# Reading a minibinder interface on a pyridoxamine 5'-phosphate oxidase domain protein

The surface covered here combines an aromatic patch, a serine-rich loop and a polar helix. It belongs to a bacterial pyridoxamine 5'-phosphate oxidase N-terminal domain-containing protein, and a 68-residue minibinder meets it with two helices and their connecting loop.

Target: MCAVPQPAGLWRWRKGACPARLFSPAAGGPSMRGEVRLNEAEFWRKVHEVARKATWAYLATTVGDQPKVRVVHPAFEAERLWIATGRSSNKVRQIEKNPKVELFFHMGPELVHLTVTGTARFVDDIEEKKRVWNSKVFDYDLAQFWPGGPESPDFGLLLVTPSRVELTTLADMTQGLKPEVWRPHKS

Starting binder: GPTLFDVLLFYFNFEDAIERGLRRAAGLPPDPDDPIPESDFTPEEKAIEAAIARRYLAMLREFLRSQQ

Co-folded model of the target and the binder:
Amino acid sequence: MCAVPQPAGLWRWRKGACPARLFSPAAGGPSMRGEVRLNEAEFWRKVHEVARKATWAYLATTVGDQPKVRVVHPAFEAERLWIATGRSSNKVRQIEKNPKVELFFHMGPELVHLTVTGTARFVDDIEEKKRVWNSKVFDYDLAQFWPGGPESPDFGLLLVTPSRVELTTLADMTQGLKPEVWRPHKS
Amino acid sequence: GPTLFDVLLFYFNFEDAIERGLRRAAGLPPDPDDPIPESDFTPEEKAIEAAIARRYLAMLREFLRSQQ
């Protein structure tokens, strides 16, 4: 699908038979903006703020080659992400078979997009569940949903370990800049 | 009373359990698209899901009353 170019150097959509580019994004050269190596603390502060303000995330899992998506309310703890959920949920079964996940947060109207790519595991160790329960990483009272506490038989807990975190803001989009990208350091 | 956030978060936390609990309470057959066979649930687990569904409906009704 091809957008018709305008005389004033407006955006063009490219694919296939589109005409030659009539203009380029203002920031066409290489940019270190896509790799975050200089200020990880500031990057993570922004990520945590965006996640909190977006409230909801869309969690993608798979069944075979079929993507599945649903809404979750995750909580960051440093560079890791927790999801509280009913223990019998379909997403838990799906993750047990394939731990590869992605989460997308949209913070409007600022048009901030946060994408978290990684692996998830079901946390069944009661001492780890108690630690997370008592850590207050979630911005709500877990007991409202699981009144029996961390030992409730229906309390499920997922840990997402990111392999890639991507943040894009409206300013980045209007300047043609690439997203900020974080990756874990190799040991 | 419960807020809209509370109602939505309850639903998203327990979506599958609520749906199974409501279908069982209505005497409907299991959803054919649910990947967990009905035989995988013990009577205790079904009772837990039934209680979750009742708690959800109670929270929803209280929220709706508060909007009048």

All structures and binding effects below are computed and would need experiments to confirm them. Each mutant is built on the running best, initially the starting binder, and compared with it.

## F5M + N13H

What happens when the binder's first helix takes F5M + N13H? The pair is predicted to be neutral, so the running best stands. F5 lies against target T55, W56 and H73, whereas M5 keeps only W56. H13 loses a backbone hydrogen bond to target T85 but adds aromatic packing and a hydrogen bond to Y140. These changes may cancel.

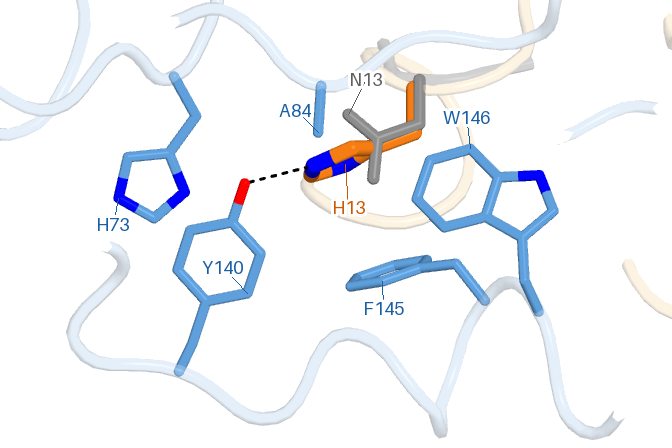
N13H beside target H73, Y140, F145 and W146, with the old side chain gray, the new one orange and target residues blue. Throughout, dashed lines are the polar contacts of just the one model drawn; some don't hold up in repeat predictions, and the text doesn't count them.

## A17R + D40E

How does A17R in the first helix fare with D40E in the loop? The prediction is strongly deleterious. A17 only grazes target S88, while R17 packs there and forms a salt bridge with D154. However, E40 drops the salt bridge to target R93, and binder D16 and R20 lose hydrogen bonds to N90 and S88. Either swap could be responsible.

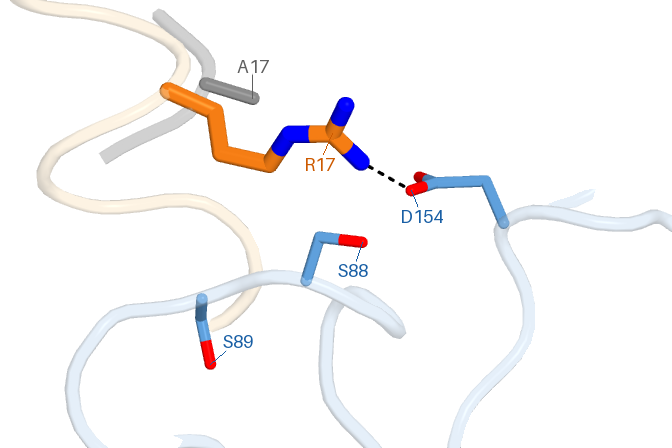
A17R near target S88, S89 and D154.

## E15W

What does E15W, in the first helix, do? It is predicted to be severely deleterious. E15 merely brushes target R70, and W15 finds no stable contact. Losing a negative charge near arginine may matter, but the contacts leave so large an effect unexplained.

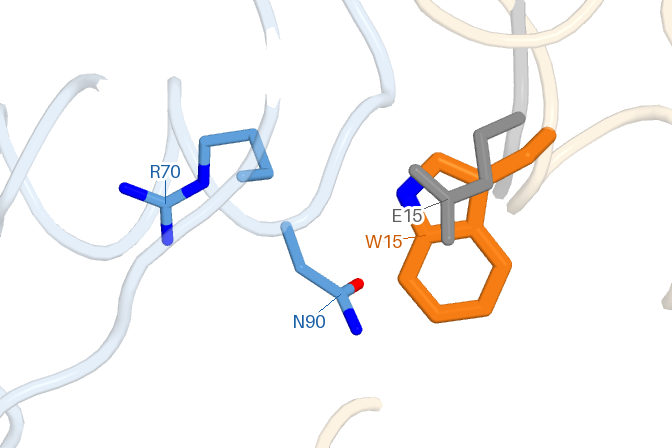
E15W with target R70 and N90.

## L8Y + F12M

What follows from L8Y + F12M, one helical turn apart? Together they are predicted to be deleterious. Y8 keeps leucine's contact with target W56 and adds V71, but M12 retains only V71 of phenylalanine's two partners. Losing ring packing against W56 is a plausible cost, though neither swap is tested alone.

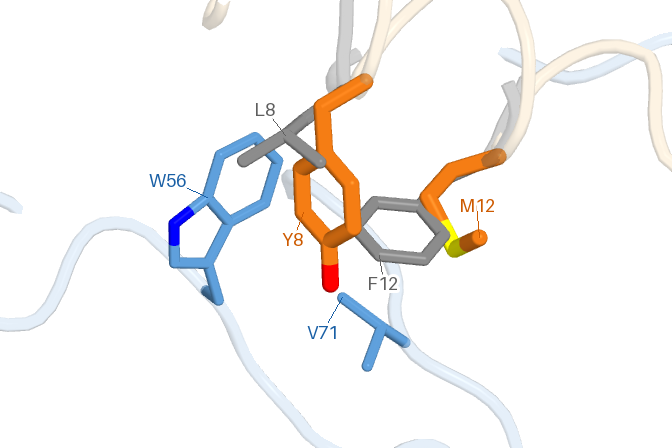
L8Y + F12M at target W56 and V71.

## F41L

Does F41L in the binder's loop matter? It comes out neutral in the prediction and is not kept. Neither side chain contacts the target steadily. Neighboring D40 loses its salt bridge to target R93, suggesting that this bond is dispensable.

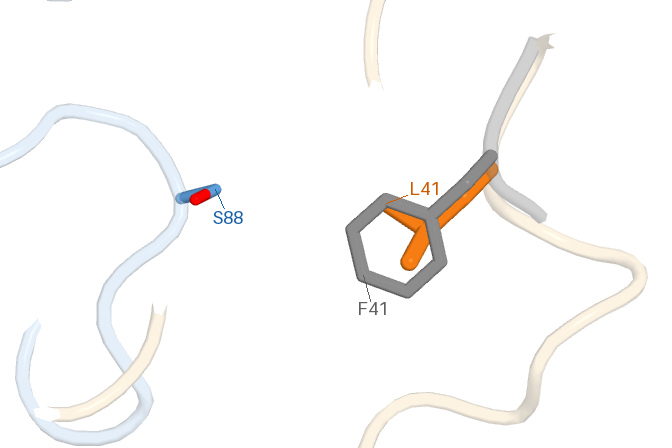
F41L with target S88.

## P35D

How does the loop respond to P35D? This swap is predicted to be beneficial and joins the running best. Proline rests against target N90, whereas aspartate hydrogen-bonds to Q94 in the same helix. A carboxylate can accept a bond from glutamine's amide, which probably suits this polar surface.

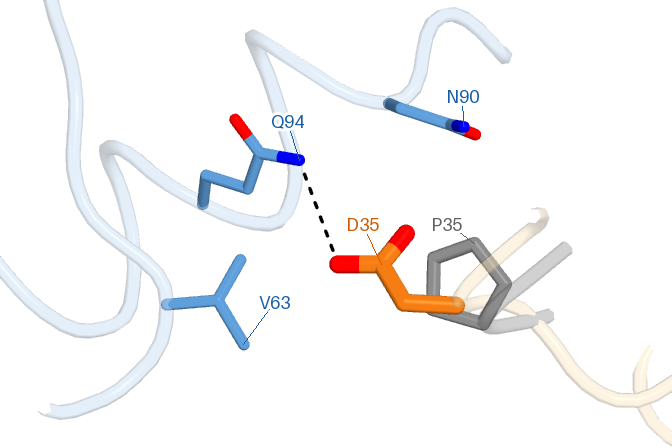
P35D near target V63, N90 and Q94.

## F10M + A17E

What comes of F10M + A17E in the first helix? A beneficial effect is predicted, and both swaps carry forward. M10 packs against target F145, as F10 does. Where alanine hardly reaches, E17 lies along target G86, S88 and S89, hydrogen-bonding to both serine backbones and the S88 side chain. Binder R55 also gains a salt bridge to D154. This mutant alone cannot apportion the credit.

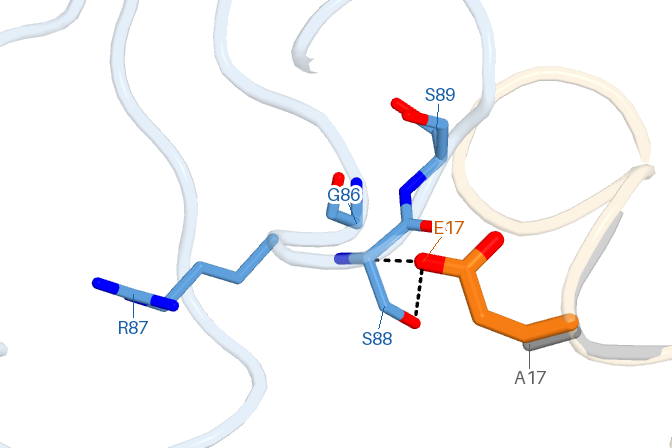
A17E beside target G86, R87, S88 and S89.

## F12M + E17K

And if the same helix takes F12M + E17K? The mutant is predicted to be strongly deleterious. M12 preserves contact with target W56 and V71. K17 bonds to the R87 backbone and pairs with D154, but abandons glutamate's serine hydrogen bonds. Lysine cannot accept bonds from backbone NH groups, a likely problem, although F12M may contribute.

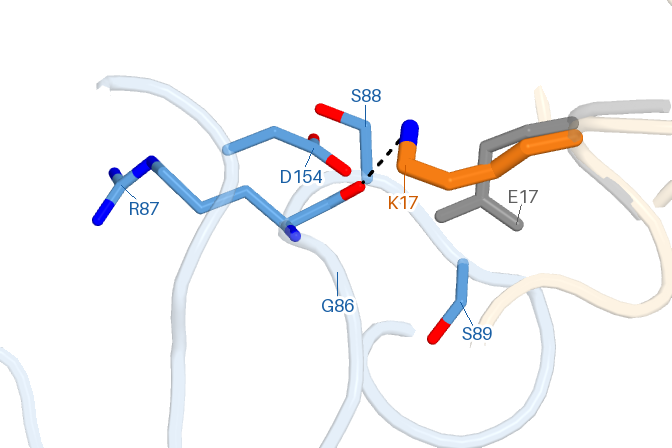
E17K with target G86 through S89 and D154.

## M10F

What does restoring phenylalanine with M10F change? The effect is predicted to be neutral, so M10 stays. Both hydrophobic side chains pack against target F145. Their equivalence points to A17E as the source of the earlier gain.

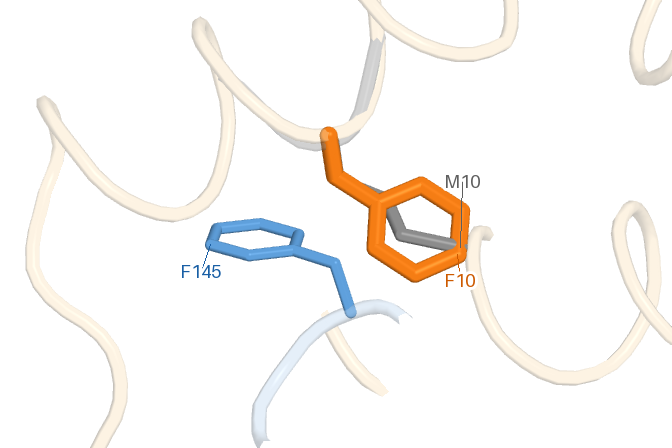
M10F beside target F145.

## E15M

How does E15M fare in the first helix? Its predicted effect is severely deleterious. Glutamate's light contact with target R70 has no counterpart to inspect, because the mutant cannot be placed reliably on the target. As with tryptophan, a hydrophobic residue replaces an acid, so the charge may matter more than the contacts reveal.

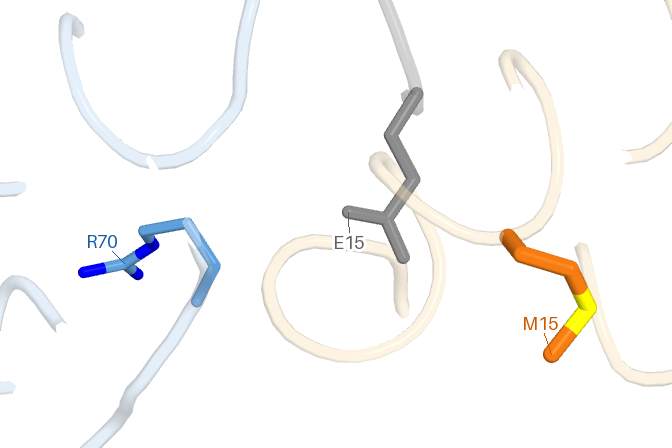
E15M near target R70, with the mutant overlaid on the earlier design's pose.

## D16P

What about D16P, one position along? It is predicted to be strongly deleterious, and no dependable binding pose emerges. D16 lies against target S89 and N90, hydrogen-bonding to N90's backbone and side chain. Proline cannot supply those bonds and may also distort the helix.

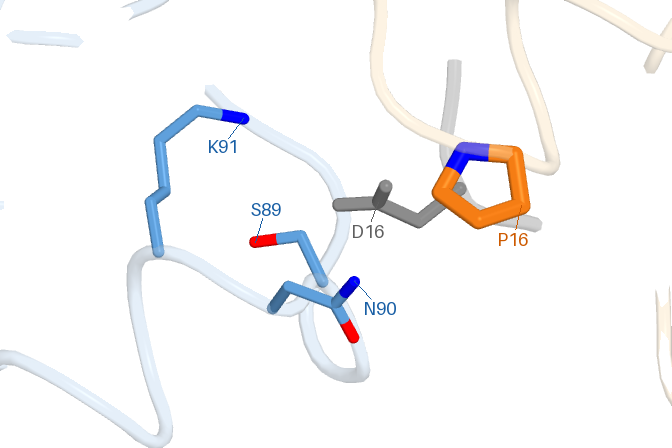
D16P near target S89, N90 and K91.

## N13A + E49D

What results from shortening a side chain in each helix with N13A + E49D? The combination is predicted to be neutral and is set aside. A13 still touches target W146 and keeps the bonds to T85 and G86, which use the binder's backbone. D49 loses glutamate's hydrogen bond to target S88, though new packing against Y140 and F145 elsewhere may compensate.

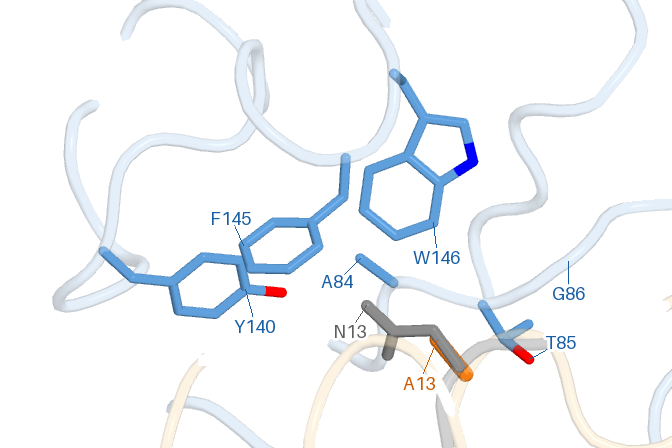
N13A among target T85, G86, F145 and W146.

## E17T

What difference does E17T make? Threonine is predicted to be deleterious here. It keeps a hydrogen bond to the side chain of target S88 but loses those to the S88 and S89 backbones. A short hydroxyl-bearing side chain apparently cannot replace glutamate's far-reaching carboxylate.

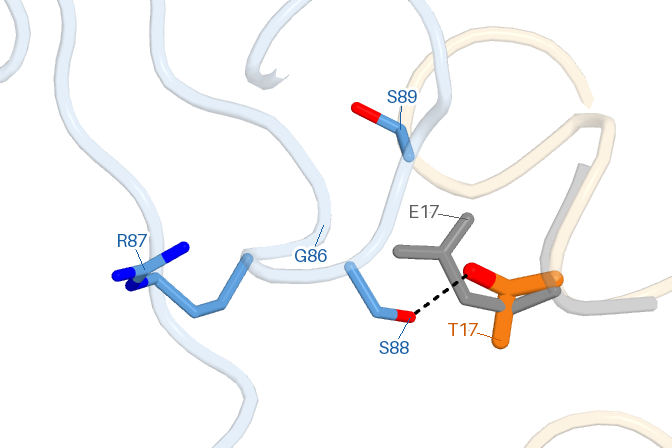
E17T beside target G86, R87, S88 and S89.

## F5K

How does F5K play out near the start of the first helix? The prediction is neutral, leaving F5 in place. Lysine gives up target T55 and H73, keeps W56 and forms a salt bridge with D139. The charge pair may offset the lost packing.

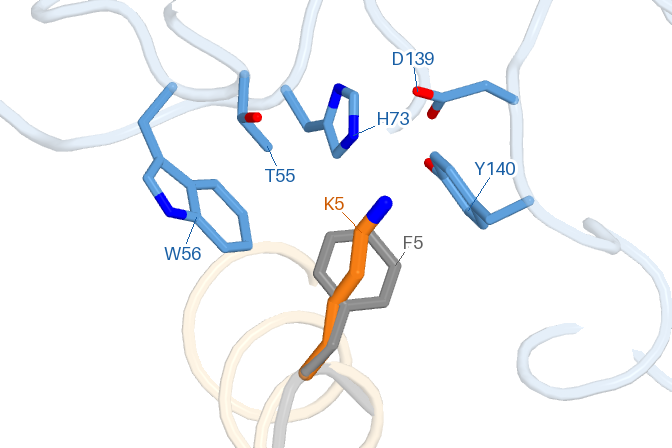
F5K with target T55, W56, H73 and D139.

## M10F + N13I + D40E + E49Q

What happens when M10F + N13I + D40E + E49Q alter both helices and the loop? The set is predicted to be beneficial and becomes the running best. I13 keeps the backbone bonds and W146 contact while adding packing against target T85 and F145. F10, E40 and Q49 preserve their predecessors' contacts with target F145, R93 and S88, respectively. Isoleucine's fit among hydrophobic groups is an attractive explanation, but no mutant isolates it.

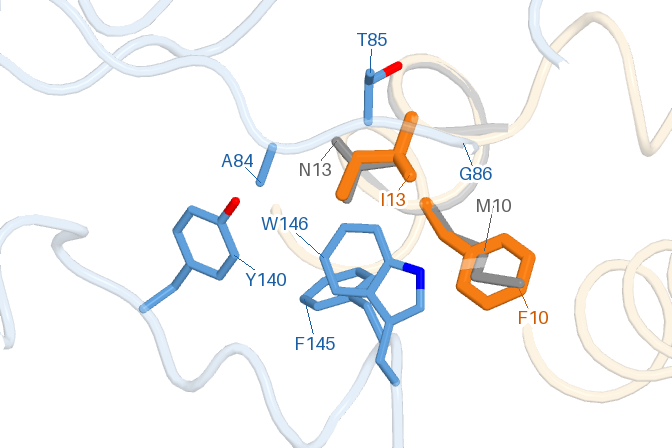
N13I and M10F near target T85, Y140, F145 and W146.

## I13W + D35Q

Where does I13W + D35Q, spanning the first helix and loop, lead? It is predicted to be strongly deleterious. W13 keeps isoleucine's contacts and adds target A84 and Y140, while Q35 holds N90 but loses the hydrogen bond to Q94. Crowding by tryptophan, the missing bond or both could outweigh the added packing.

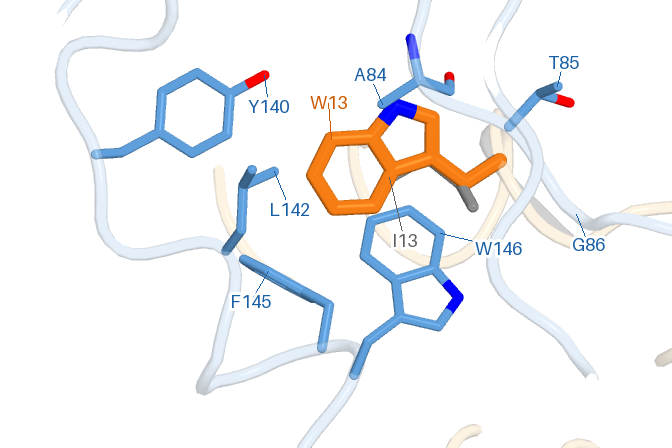
I13W among target A84, T85, Y140, F145 and W146.

## What the target wants

The overall best carries N13I + A17E + P35D + D40E + E49Q. It is predicted to be greatly improved over the start, with a confidently modelled interface.

Final binder: GPTLFDVLLFYFIFEDEIERGLRRAAGLPPDPDDDIPESEFTPEEKAIQAAIARRYLAMLREFLRSQQ

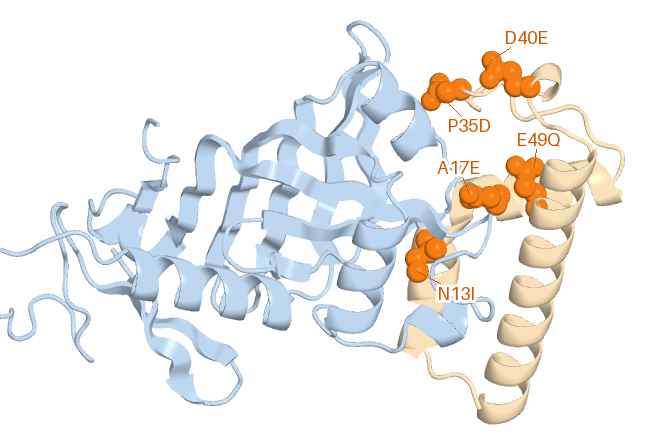
The final complex, with the target pale blue, the binder pale orange and side chains that differ from the start as orange spheres.

The predictions favor a hydrophobic face on the first helix. Binder F5, L8, L9 and F12 cover target W56, while F10, I13 and F14 meet F145 and W146. Position 10 accepts phenylalanine or methionine, and position 5 tolerates lysine. Position 13 anchors its backbone to target T85 and G86, with isoleucine in the best design.

Along the target's serine-rich loop and adjoining helix, the predictions favor acidic hydrogen-bond acceptors: D16 for N90, E17 for S88 and S89, and D35 for Q94. Binder E15 is also worth keeping despite its faint contact. The second helix adds I48 and I52 against target D154 and R55 against P147, all untested here, while positions 40 and 49 appear more forgiving.

The modelled results argue against hydrophobic replacements at 15, proline at 16 and threonine at 17. Positive charge at 17, methionine at 12 and tryptophan at 13 also warrant caution, although each appears only alongside another swap.